The target is a YCII-related domain-containing protein from Cystobacterineae: MPSSLFFARLVPNRPDFPLSMTADEQATMRAHGEFLQGQFAAGTLVVAGPVLDPAGVFGMAVFEAESLDEVHRLLERDPARAVGRYEVASMGPSIVRPARPAGS

The starting antibody Fv, with VH and VL each numbered sequentially: VH: EVQLVQSGAEVKKPGESLKISCKGSGYTNTISGDGWVRQMPGKGLEWMGIIESLSSEIRYSPSFQGQVTISADKSITTAYLQWSSLKASDTAMYYCARLELKDKYTILHWGQGTLVTVSS VL: DIVMTQTPLSSPVTLGQPASISCRSSQSLEKFWLGTRLYWLQQRPGQPPRLLIYEVSNRASGVPDRFSGSGAGTDFTLKISRVEAEDVGVYYCMQAYATPYTFGGGTKVEIK

All structures and outcomes here are computed predictions, with no experiment to confirm them.

Problem 1. Were the binder to carry VH L54->G, S55->K and L99->F, how would it fare against the starting parent sequence?

Solution. Likely far worse. In the parent sequence, VH L54 and S55 hydrogen-bond to target D16, and VH L99 rests against target L19. The variant cannot be placed reliably on the target, so no single edit can be blamed.

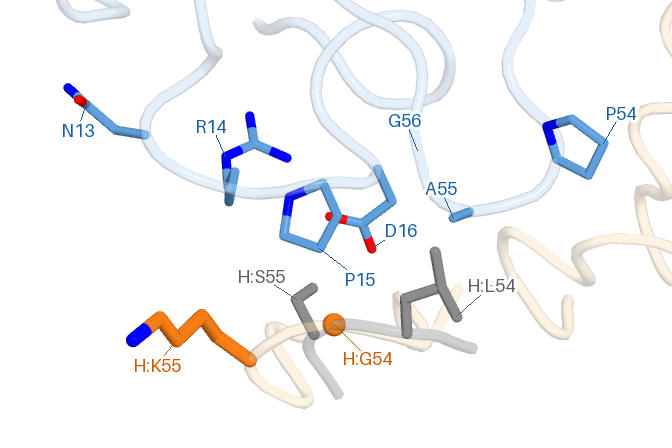
VH L54->G and S55->K near target P15 and D16, with old side chains gray, new ones orange and target residues blue. The close-ups each come from a single predicted structure, whose polar contacts are dashed; the text counts only contacts that most of the models share.

Problem 2. Is the combination of VH S53->T, VH L54->N and VL R37->L affinity-enhancing, affinity-reducing or affinity-neutral?

Solution. Predicted to be about affinity-neutral, so the parent sequence stays. VH N54 adds a hydrogen bond to target D16, while VH T53 loses one. VL L37 gives up arginine's bonds to the backbone of target P18 and L19, but VL K31 now reaches L19. Gains and losses may cancel.

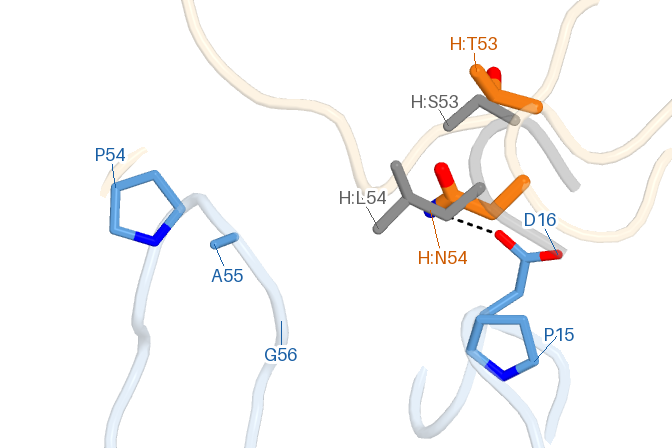
VH L54->N and S53->T near target P15 and D16.

Problem 3. How do VL Y97->F, A98->L and Y101->T look for binding?

Solution. Poor; predicted binding deteriorates. VL F97 loses hydrogen bonds to target Q26 and R30, and the short VL T101 no longer reaches the backbone of target L19. Extra packing of VL L98 against target Q26 apparently cannot compensate.

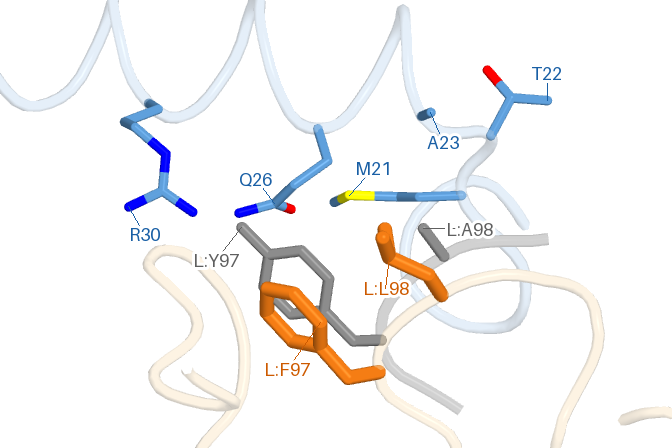
VL A98->L and Y97->F near target A23, Q26 and R30.

Problem 4. With VL Y97->H and A98->T, how would the binder fare?

Solution. Likely on par with the parent sequence, which is retained. VL H97 keeps the packing and backbone bond with target Q26 but loses the bond to target R30. VL T98 adds contact with target T22, perhaps offsetting that loss.

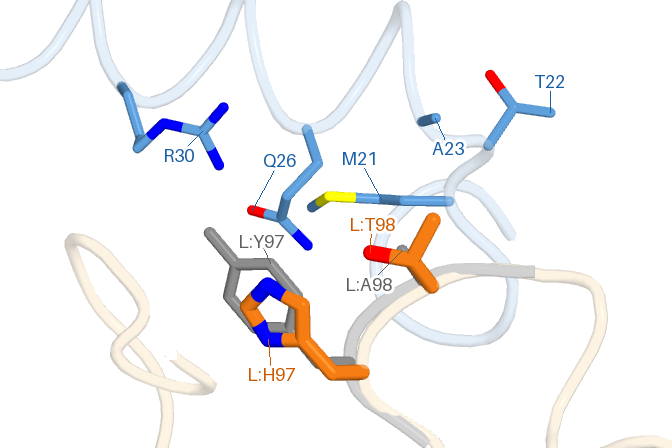
VL A98->T and Y97->H near target T22, Q26 and R30.

Problem 5. Do VH I31->Y and E57->Q enhance affinity, reduce it or leave it unchanged?

Solution. They are predicted to reduce it. VH Y31 gains hydrogen bonds to the backbone of target D53, G56 and V57, and VH Q57 gains one to target R14. Isoleucine's hydrophobic contact with target L19 disappears, which may matter, but the contacts do not clearly explain the decline.

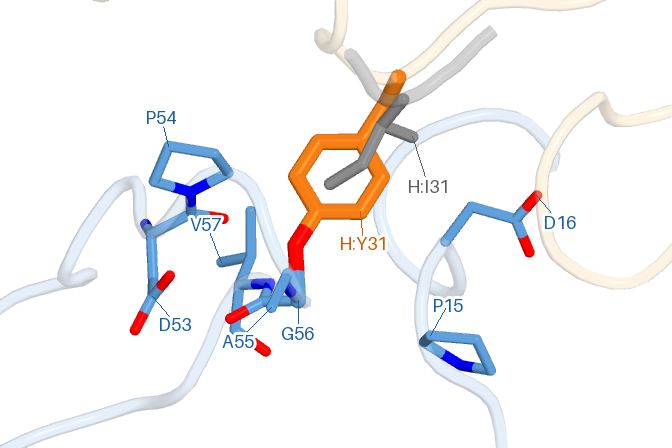
VH I31->Y near target D53, G56 and V57.

Problem 6. How do VH E52->I and VL A98->P look for binding?

Solution. Very poor; predicted binding deteriorates sharply. VH E52 originally forms a salt bridge with target R14, and VL A98 touches target A23. No dependable arrangement emerges for the variant. Proline might distort the VL loop, but this step does not separate the edits.

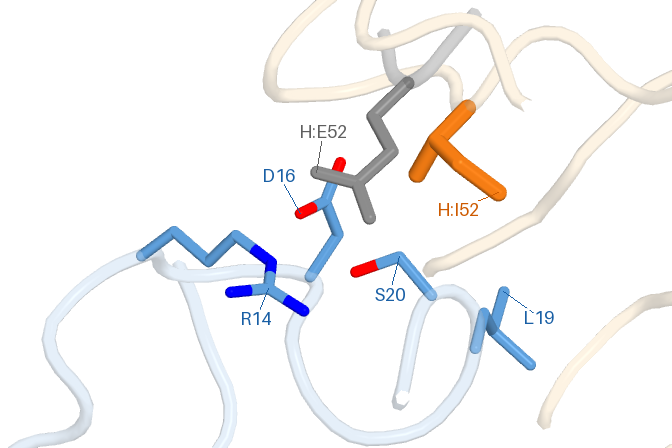
VH E52->I near target R14, D16, L19 and S20.

Problem 7. Were the binder to carry VL L34->V and Y97->R, how would it fare?

Solution. Likely far worse than the parent sequence. VL V34 preserves the contact with target P18. VL R97 still meets target Q26, but replaces a hydrogen bond to target R30 with a nearby positive charge. Repulsion is a plausible cause.

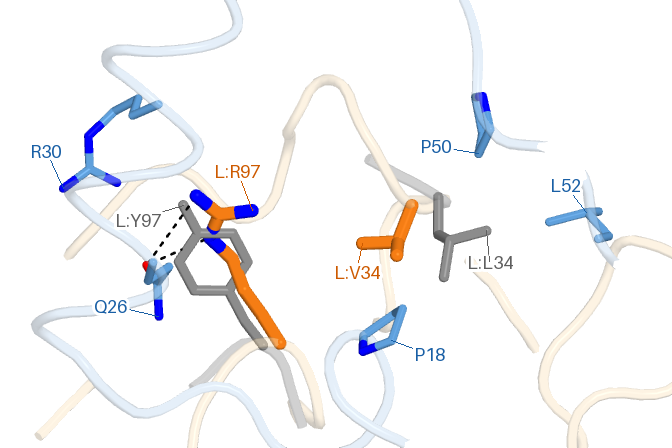
VL Y97->R and L34->V near target P18, Q26 and R30.

Problem 8. How would you categorise the effect of VH E52->V and VL A98->Q on affinity?

Solution. Affinity-enhancing in the prediction, and both edits enter the parent sequence. VH V52 gives up the salt bridge to target R14 and the hydrogen bond to target S20, and nestles against target D16 and L19. Removing a negative charge beside D16 while adding hydrophobic contact may outweigh those losses. VL Q98 touches target A23, as alanine does.

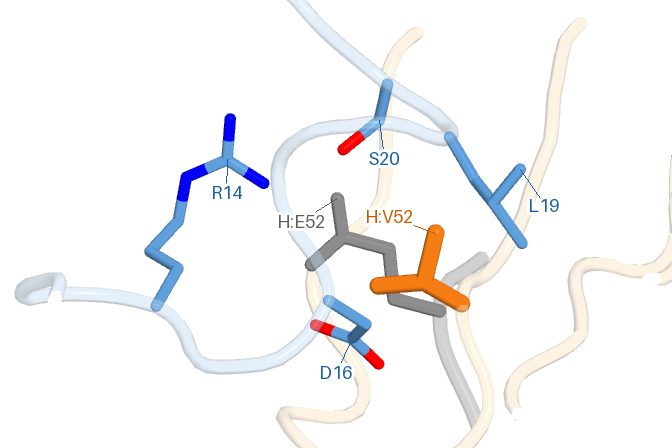
VH E52->V near target R14, D16 and L19.

Problem 9. How do VH N29->F, VH V52->Y and VL Y97->F look for binding?

Solution. Poor; modelled binding weakens. VH position 29 only grazes target P54 either way. The bulkier VH Y52 adds contact with target S20, but VH I31 and S53 lose their hold on target D16, suggesting displaced loops. VL F97 lacks the hydroxyl that bonds to target R30.

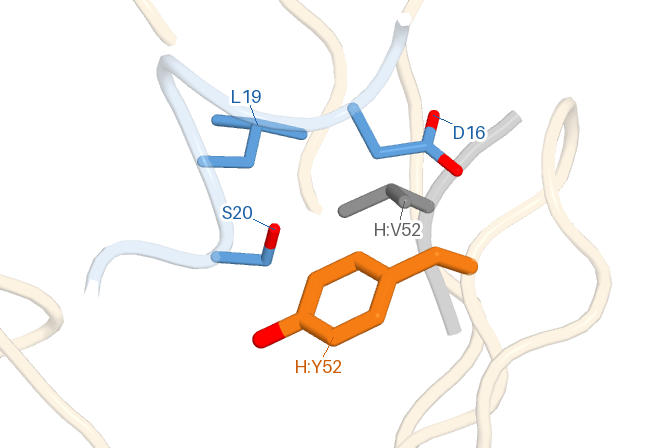
VH V52->Y near target D16, L19 and S20.

Problem 10. How would a binder carrying VH S53->R, L54->I and S55->R fare?

Solution. Likely worse than the parent sequence. VH R53 loses its backbone bond to target D16, VH I54 loses leucine's packing, and VH R55 loses serine's side-chain bond to D16. Although neighbouring residues gain backbone bonds, the arginines apparently fit poorly around this aspartate despite their complementary charge.

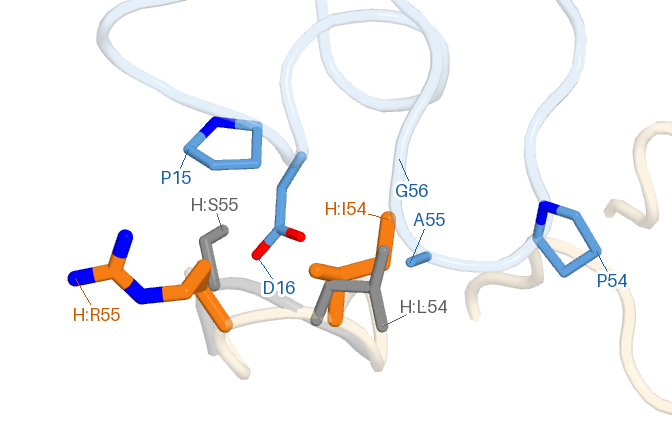
VH L54->I and S55->R near target P15, D16 and A55.

Problem 11. Are VH R59->Y, VL F32->H and VL Y97->R together affinity-enhancing, affinity-reducing or affinity-neutral?

Solution. Predicted to be strongly affinity-reducing. In the parent sequence, VH R59 touches target T22, VL F32 lies against target G33, E34 and Q37, and VL Y97 bonds to target R30. The variant's placement is too uncertain to read contacts from, though repulsion from R30 may contribute, as suggested in step 7.

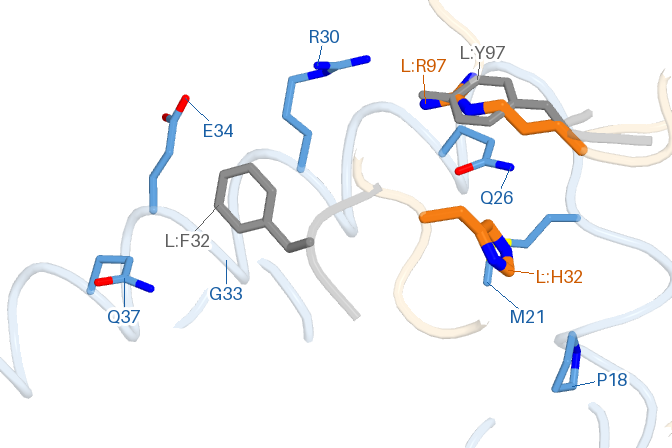
VL Y97->R and F32->H near target R30, G33 and Q37.

Problem 12. How do VH L54->M and VL R37->G look for binding?

Solution. Unremarkable, with predicted binding about unchanged and neither edit kept. Methionine reproduces leucine's contacts with target P15, D16 and A55. VL G37 loses the bond to the backbone of target P18, which therefore seems dispensable.

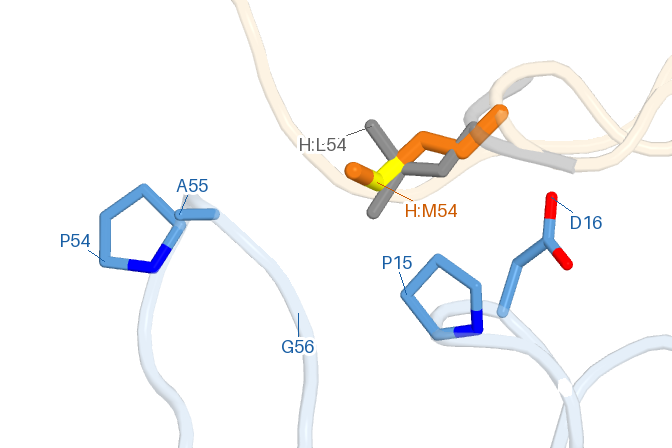
VH L54->M near target P15, D16 and A55.

Problem 13. Were the binder to carry VH E57->D, VL R37->S and VL Q98->A, how would it fare?

Solution. Likely better than the parent sequence, and all three edits carry forward. The shorter VH D57 keeps the salt bridge to target R14 and adds a hydrogen bond to target S20, a possible source of the gain. VL S37 lets go of target P18, while the restored VL A98 still touches target A23.

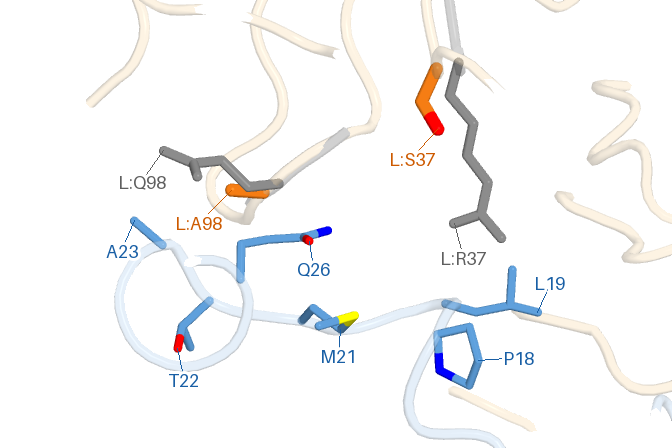
VL Q98->A and R37->S near target P18 and A23.

Problem 14. How would you categorise the effect of VL W33->L and T99->F on affinity?

Solution. Expected to be affinity-reducing. The broad ring of VL W33 covers target L36, A48, G49 and P50, whereas leucine reaches only P50. VL F99 loses threonine's packing against target S20 and its side-chain bond to the backbone of target M21. VH D57 also disengages, so several losses may contribute.

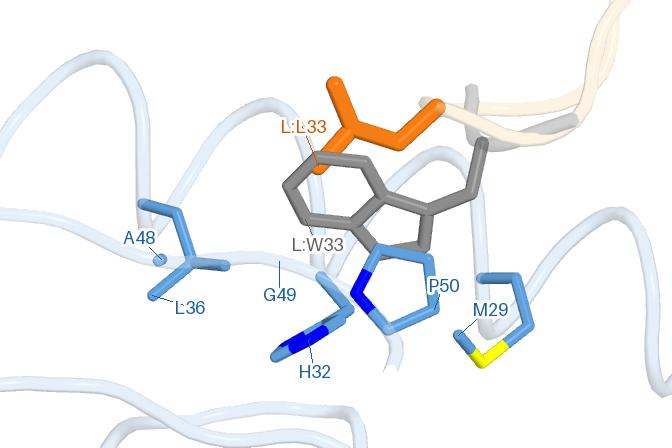
VL W33->L near target L36, A48, G49 and P50.

Problem 15. How do VL E30->D, K31->S and G35->H look for binding?

Solution. Promising: predicted binding improves, and all three edits are kept. VL D30 makes a backbone hydrogen bond with target R30, which glutamate only brushes. VL S31 and H35 make no lasting contact, yet VL W33 gains contacts with target M29 and G33, and VL L34 with target P18. The edits may help by reseating the loop.

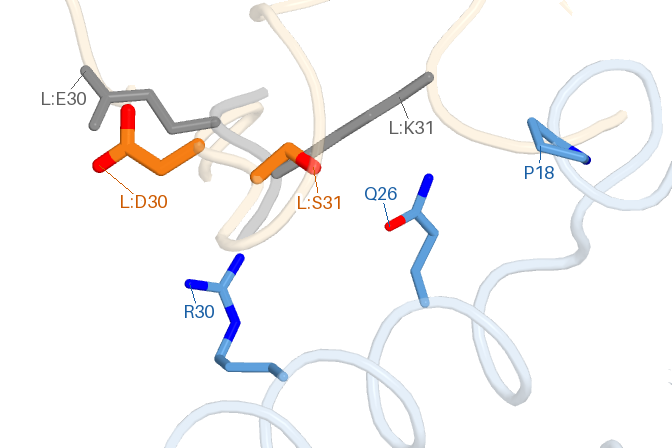
VL E30->D and K31->S near target P18, Q26 and R30.

The best design comes from step 15: VH: EVQLVQSGAEVKKPGESLKISCKGSGYTNTISGDGWVRQMPGKGLEWMGIIVSLSSDIRYSPSFQGQVTISADKSITTAYLQWSSLKASDTAMYYCARLELKDKYTILHWGQGTLVTVSS VL: DIVMTQTPLSSPVTLGQPASISCRSSQSLDSFWLHTSLYWLQQRPGQPPRLLIYEVSNRASGVPDRFSGSGAGTDFTLKISRVEAEDVGVYYCMQAYATPYTFGGGTKVEIK

It carries VH E52->V and E57->D with VL E30->D, K31->S, G35->H and R37->S, and is predicted to bind far better than the start.

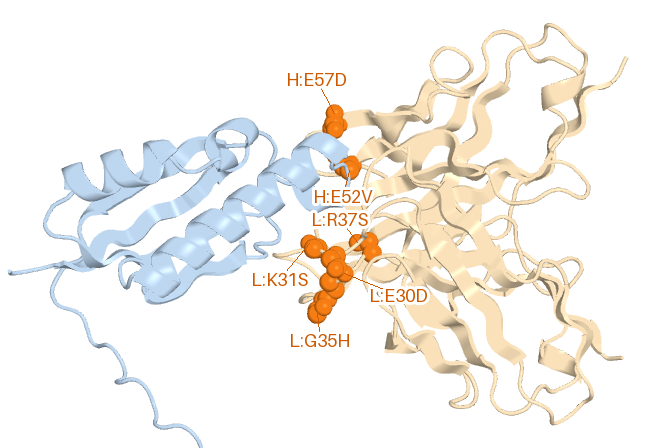
The final complex, with the target pale blue, the binder pale orange and side chains that differ from the start as orange spheres.

Because every step combines edits, preferences at single positions are inferences. In VH, the predictions favor compact hydrophobic residues, I31 and V52, against target L19. They also favor small serines at VH 53 and 55 bonding to target D16, and aspartate at VH 57 bridging target R14 and S20. VH 54 accommodates leucine, methionine or asparagine.

In VL, they favor a large aromatic W33 across target M29, L36 and P50, and hydroxyl-bearing Y97, T99 and Y101 for hydrogen bonds, although histidine is tolerated at 97. VL 37 seems not to need a long side chain. The predictions argue against crowding target D16 with bulky residues, shrinking VL W33, or placing a positive charge at VL 97 beside target R30.